Target, a bacterial HTH hxlR-type domain-containing protein: MYERKIPVDLDCPLRLTISLLNSKWKSCILDELRHKPLRPSELHKLFPEATPRVLDMQLKELVIDGLVDKTIYPELPPRSEYAITPLGMTLIPIIDAMIEWGERNKTLFKAKFGRSACDGVGD

Starting design, a 90-residue minibinder: MSLKEFHMEIIKLWIKWIDKHIERFKNKKYIEVLKKIKEKLEKIEKEELSKEDLEELIEFLKEQKKAGMAKHFTGINVLELFLKVVLENQ

Folding the sequences together gives this model.
């Protein structure tokens, strides 16, 4: 399955919002960070299907976009944490709506797209 | 909701976010900087986005970035950008 490349139109509010979240893990990362800061190792454990390189790249992009903050606490040894920013928090209601719609409709799409190919739990 | 009301809500979120970081930092130097940022944010909230108060905090953040704060706290960059957007809409 390939990702469709959609030109970004910054004058279109819908396309702008989609471009900030249009990746395999970014919306899920924000959803995990909504409650508390997490260390990189904790995030890697939460997303075992993602290679560390891919997850770290998406975290870096979230930091660049201002949706996530990375703090390096100058302890011995140094401790780093990722936290959702106030801007990132404003996306949470949108992510909640996407989750709700997906949960309501996933059975329909499991039948259309095959349960075992995408689910890891199914056959 | 008006743009001003939206910006005021984001200011309140920034204050809460600073509080969480103060609770997690152990270094007194960084805690003192965070407390100053919080005080300035609270003044901005109280004075309902006054232009003078916004400019004061933006300059303070620029000073802290030059002193290396952004290396340990990338949120300072996000806050500065947000405040500049708020200022441009005053």
């Amino acid at each position: 399955m390939y990702e469709r490349k959609i030109p970004v139109d910054l004058d279109c509010p819908l396309r702008l919002t989609i471009s900030l979240l249009n990746s395999k893990w970014k919306s899920c990362i924000l959803d995990e960070l909504r409650h508390k800061p997490l260390r990189p190792s904790e995030l890697h454990k939460l997303f075992p299907e993602a290679t560390p390189r891919v997850l770290d790249m998406q975290l870096k992009e979230l930091v660049i976009d201002g949706l996530v903050d990375k703090t390096i606490y100058p302890e011995l040894p140094p401790r780093s944490e990722y936290a959702i920013t106030p801007l990132g928090m404003t996306l949470i209601p949108i992510i909640d709506a996407m989750i709700e719609w997906g949960e309501r409709n996933k059975t329909l799409f499991k039948a259309k797209f095959g349960r075992s190919a995408c689910d890891g739990v199914g056959d | 909701m008006s743009l001003k009301e939206f910006h005021m809500e984001i200011i309140k979120l920034w204050i809460k976010w600073i509080d969480k970081h103060i609770e997690r930092f152990k270094n007194k130097k960084y805690i003192e900087v965070l407390k100053k940022i919080k005080e300035k944010l609270e003044k901005i909230e109280k004075e309902e986005l006054s232009k003078e108060d916004l400019e004061e905090l933006i300059e303070f953040l620029k000073e802290q970035k030059k002193a290396g704060m952004a290396k340990h706290f990338t949120g300072i960059n996000v806050l500065e950008l947000f405040l500049k957007v708020v200022l441009e809409n005053q």

The site spans a target strand (D69 to Y73), the adjoining P74, nearby E81, and a helix carrying P86 and T90. The binder's first helix lies across this surface, while its residues 72 and 74 pair with the strand backbone. Below, target residues are labelled as such, and all others belong to the binder. All structures and outcomes come from computing and comparing models, not from measurement.

The first mutant is W17H+H72V, and its predicted affinity is greatly improved. Like the tryptophan, H17 rests against target P86, but it also hydrogen-bonds to target D69 and the target I84 backbone. V72 keeps the backbone bond to target I72, while T74 and G75 lose their bonds to target D69. A smaller polar ring probably suits this spot, although neither substitution is isolated. This becomes the current lead.

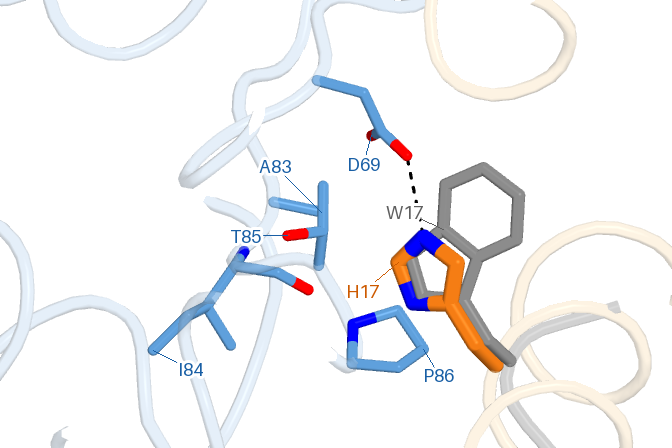
W17H beside target D69, I84 and P86, with the old side chain gray, the new one orange and target residues blue. Throughout, dashed lines are the polar contacts of just the one model drawn; the discussion ignores those that don't recur across predictions.

The thing to know about N27E+L81A+V85A is that it strengthens the modelled interaction. E27 settles against target P74, which N27 only grazed, and positions 81 and 85 make no lasting contact before or after. H17 loses its bond to target I84, and K26 its salt bridge to target E75, so the contacts do not readily explain the gain. All three substitutions are carried forward.

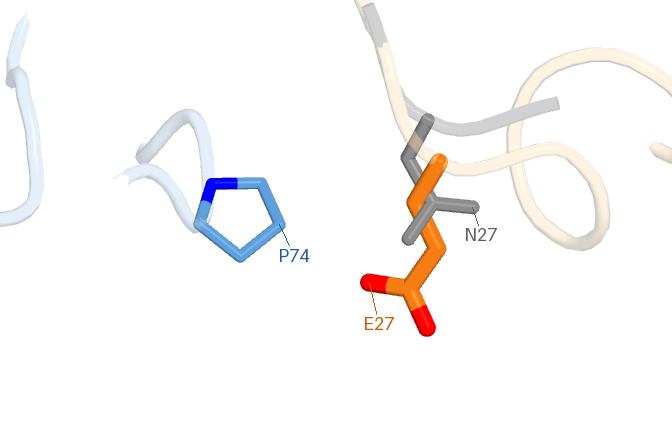
N27E beside target P74.

According to the prediction, F25R+V72A binds worse than the current lead. F25 covered target T71, Y73 and P74. Arginine retains target Y73 and bonds to the target I72 backbone, but packing by H21 and Y30 is also lost. A72 preserves the backbone pairing, so the missing ring is the likelier cause.

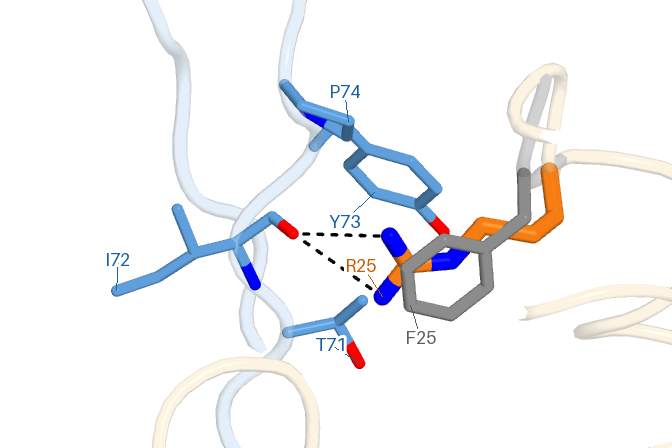
F25R beside target T71, I72, Y73 and P74.

Due to F6T+H17N, the predicted interaction is undermined. N17 reproduces the histidine's contacts with target D69 and P86, whereas T6 gives up the phenylalanine's hold on target T90. Threonine may simply be too short to reach.

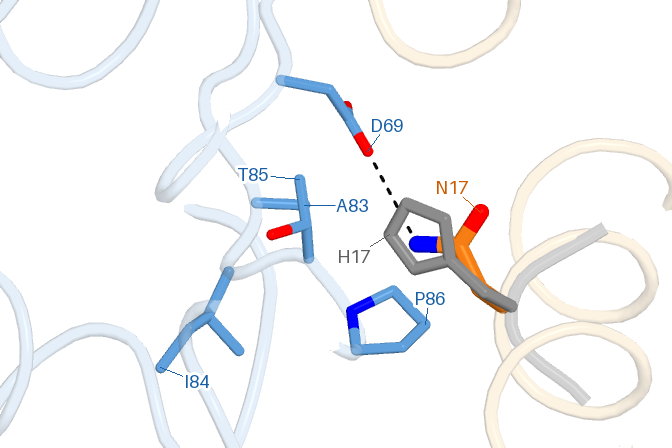
H17N beside target D69, I84 and P86.

The consequence of F6A+F73L is greatly weakened binding in the model. In the current lead, F6 lies against target T90 and F73 skims target D69, K70 and T71. The mutant cannot be placed reliably, so the cost of removing each ring is unknown.

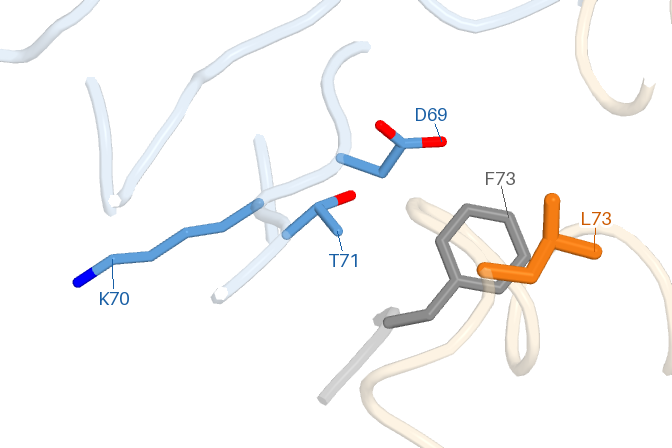
F73L laid onto the earlier design's pose, near target D69, K70 and T71.

With K71Q+V72N+T74S, predicted affinity is maintained. Position 71 stays marginal, N72 adds a bond to the target I72 backbone, and S74 keeps the bonds to target K70 but, lacking a methyl group, stops packing against target V63 and K70. H17 and K26 regain their links to target I84 and E75. Gains and losses may cancel, and the current lead stays.

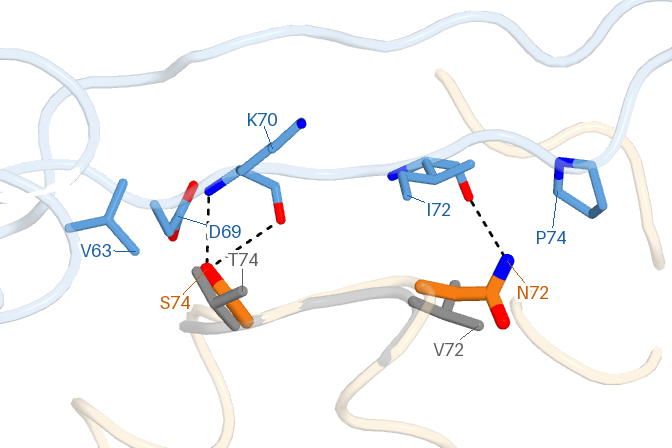
T74S and V72N beside target V63, K70 and I72.

H17Q+V72Q+V78T leaves the computed strength of the interaction essentially alone. Q17 trades a bond to target D69 for one to the target I84 backbone, while T78 picks up target D69, possibly compensating. Q72 keeps the backbone pairing, and H21 shifts its bond from target T71 to target Y73. The mutant is not adopted.

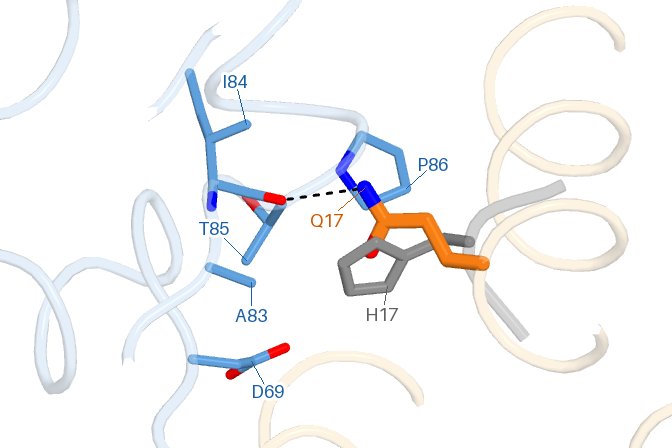
H17Q beside target D69, I84, T85 and P86.

The prediction has V72R+F73V binding worse than the current lead. R72 adds a bond to the target I72 backbone and reaches target P74, while V73 brushes the strand as lightly as F73 did. H17, H21 and T74 also gain contacts with target D69. These additions leave the decline unexplained.

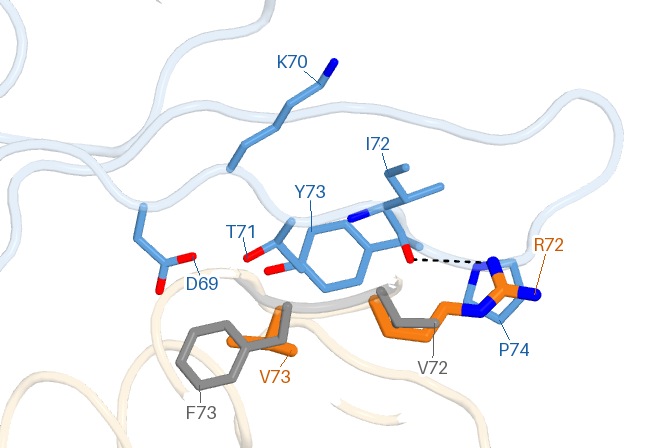
V72R and F73V along target D69 to P74.

Owing to R24E+F73H, the modelled interaction is severely undermined. R24 leaned on target Y73 and formed a salt bridge with target E81, despite the like charge of target R79 nearby, while F73 made only glancing contact. Glutamate could be repelled by target E81, but the mutant yields no dependable structure to check this against.

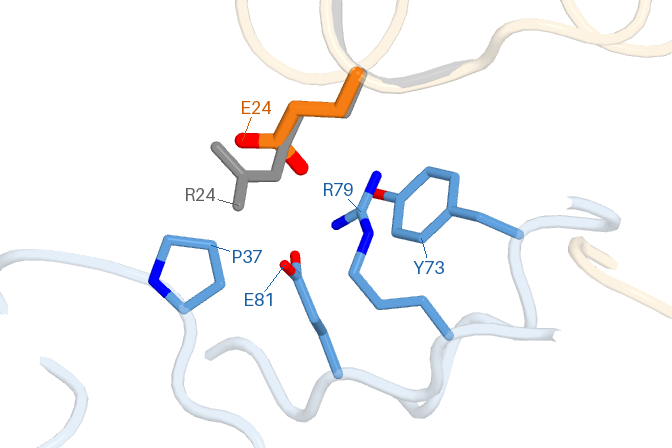
R24E laid onto the earlier design's pose, near target Y73, R79 and E81.

The result of H17I+F25H is much weaker predicted binding, with no trustworthy placement on the target. Isoleucine cannot supply the side-chain hydrogen bond that H17 made to target D69, and histidine is more polar than the F25 ring that covered target T71, Y73 and P74. Either could be responsible.

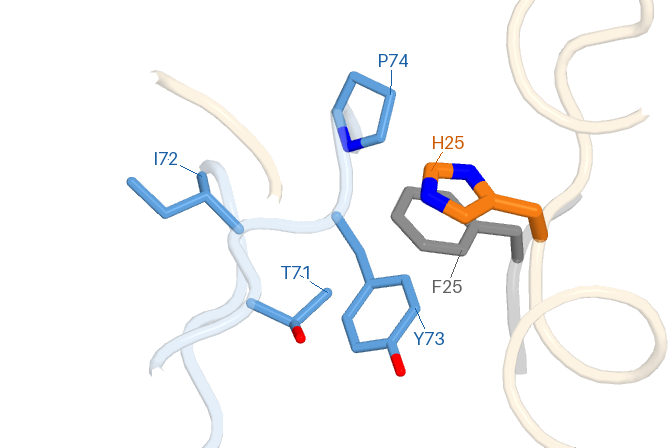
F25H beside target T71, Y73 and P74.

For F6Y+I10V, predicted affinity is improved. Y6 sits against target T90 as F6 did, and V10, like I10, only skirts target P86 and T90. H17 recovers its bond to the target I84 backbone, which may contribute, since contacts at the substituted positions offer no explanation. This mutant becomes the current lead.

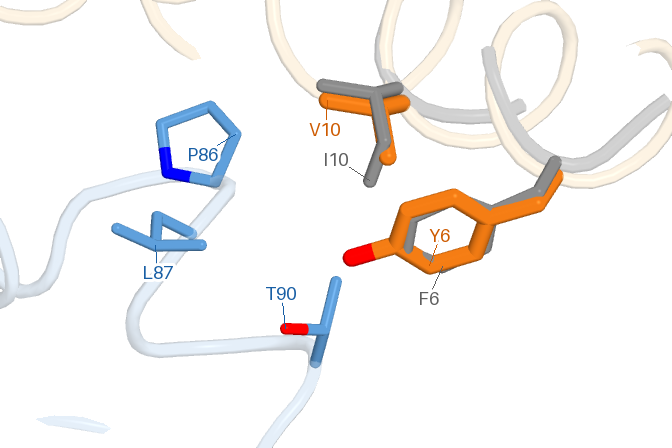
F6Y and I10V beside target P86, L87 and T90.

The main point about W14D+R24Y is that it sharply weakens the modelled interaction, leaving the binder's position uncertain. Aspartate puts a charge where W14 met the nonpolar ring of target P86, and tyrosine cannot replace the R24 salt bridge to target E81. Both are plausible costs.

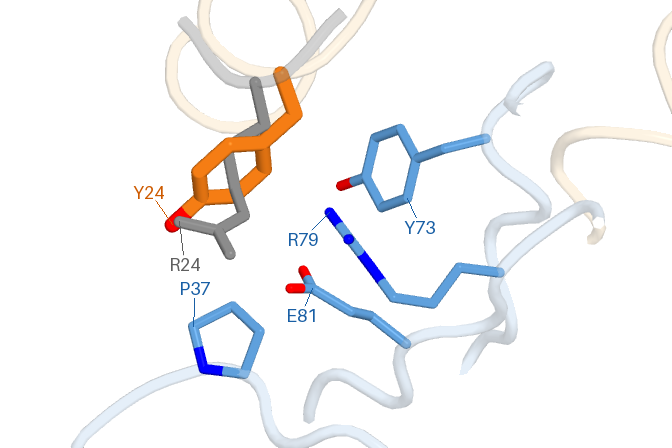
R24Y beside target P37, Y73, R79 and E81.

According to the model, R24I+G75Y binds far worse than the current lead. I24 still meets target Y73 but loses target P37 and the salt bridge to target E81. Y75 presses against target D69, which glycine scarcely reached, while H17, H21 and E27 all lose contacts. Lost charge pairing, added bulk or both may be at fault.

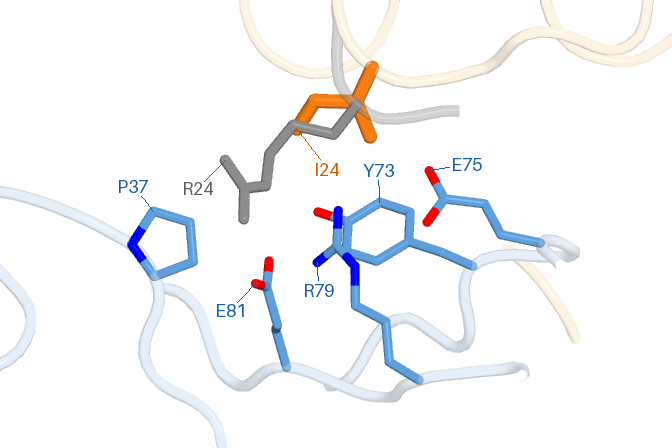
R24I beside target P37, Y73, E75, R79 and E81.

With W14M+R24I, the predicted interaction is heavily undermined. M14 preserves contact with target P86, whereas I24 again gives up target P37 and E81, and F73 slips from target D69. The recurring pattern implicates the loss of arginine, although R24 is never substituted alone.

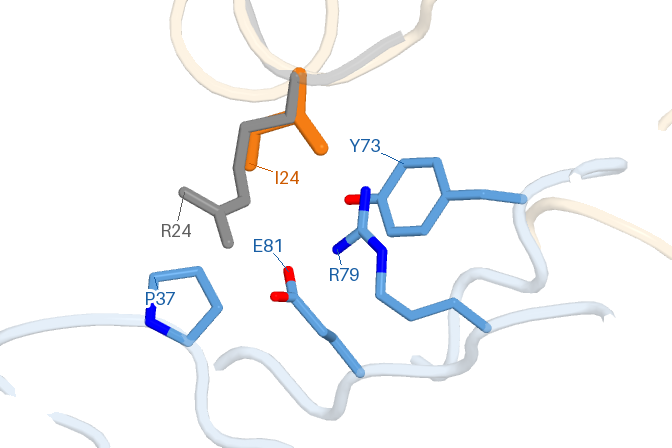
R24I beside target P37, Y73, R79 and E81.

The consequence of L13Y+F25Y+E27I is far weaker computed binding. Y13 extends from target P86 to target M89 and T90, Y25 keeps the ring's contacts and adds a bond to the target I72 backbone, and I27 stays on target P74. Only the packing of T74 against target K70 disappears, which hardly explains so large a drop.

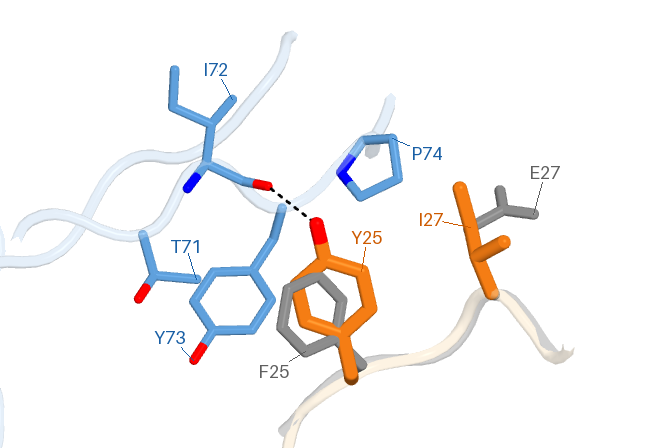
F25Y and E27I beside target T71, I72, Y73 and P74.

For H21W+E27T, predicted affinity is worsened. H21 nestled against target T71 and hydrogen-bonded to it, whereas W21 lies against target D69 instead, perhaps because it is too bulky for the same spot. The shorter T27 nearly loses target P74. H17 also drops its bond to target I84, and F73 its packing against target D69.

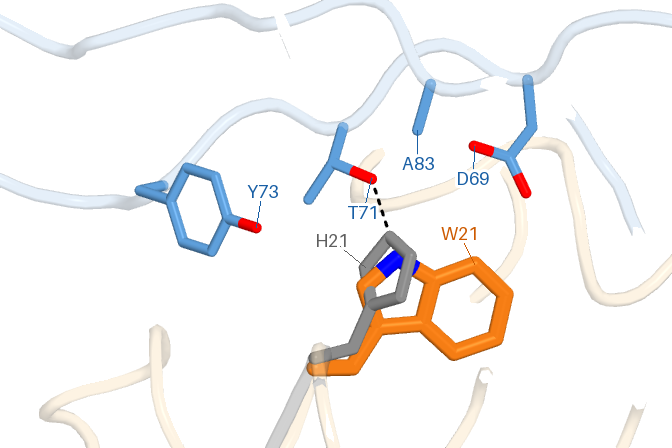
H21W beside target D69, T71, Y73 and A83.

What matters about F73P+V78L is that it greatly weakens the predicted interaction. L78 keeps target G66 and adds target T85, but P73 leaves target D69, and the flanking V72 and T74 lose their backbone pairing with target I72 and K70. Proline restricts backbone geometry and probably distorts this segment.

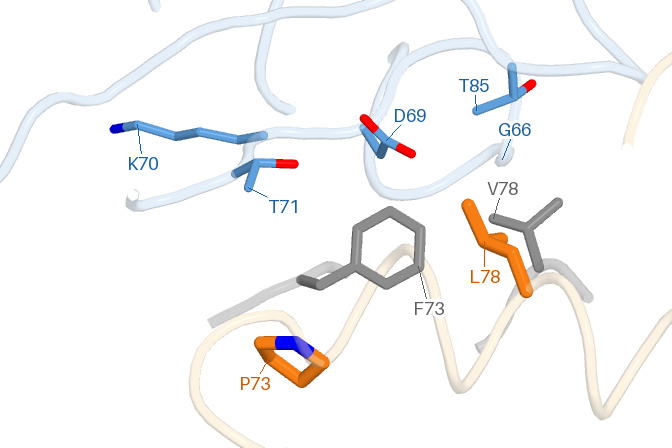
V78L and F73P beside target G66, D69, K70 and T85.

By the prediction, R24N+F25I binds far worse than the current lead. Both new side chains touch only target Y73. Position 24 loses target P37 and E81, and position 25 loses target T71 and P74, suggesting that smaller residues cannot span this patch.

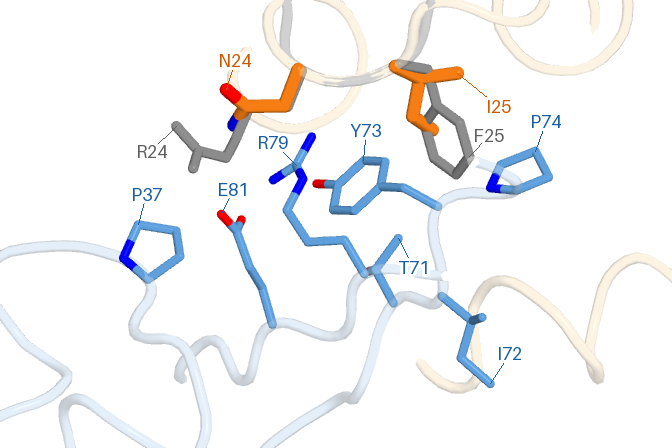
R24N and F25I beside target P37, T71, Y73, P74 and E81.

The best design overall carries F6Y+I10V+W17H+N27E+H72V+L81A+V85A. Its interface is modelled with confidence, and it is predicted to bind far better than the starting design.

Final sequence: MSLKEYHMEVIKLWIKHIDKHIERFKEKKYIEVLKKIKEKLEKIEKEELSKEDLEELIEFLKEQKKAGMAKVFTGINVLEAFLKAVLENQ

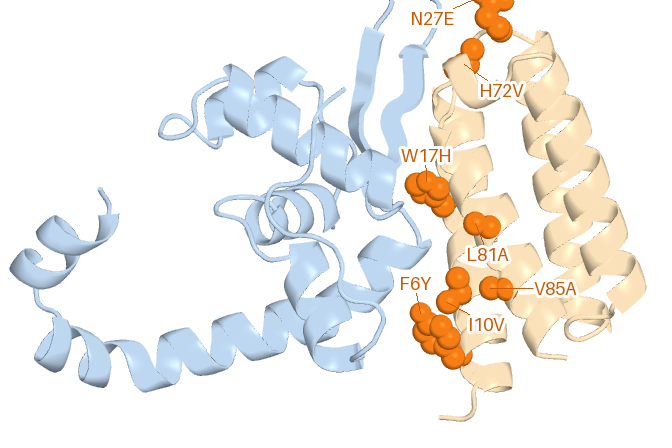
The final complex, with the target pale blue, the binder pale orange and side chains that differ from the start as orange spheres.

Against the target helix, the predictions favor an aromatic residue at binder position 6 for target T90, with L13 and W14 covering target P86. Toward the strand they favor compact hydrogen-bonding side chains: H17 for target D69 and the target I84 backbone, and H21 for target T71. Next come a long, positive R24 for target E81 and a nonpolar F25 ring across target T71, Y73 and P74, with E27 and Y30 also meeting target P74. Positions 72 and 74 should pair with the target backbone, with F73 kept between them. That pairing survives varied side chains at 72, and serine at 74.

The predictions disfavor replacing R24, F25 or F73, shrinking position 6, placing a bulky or nonpolar residue at 17 or 21, and putting proline in the pairing segment. Extra contacts alone do not ensure better predicted binding. Because every mutant combines substitutions, each of these preferences remains an inference.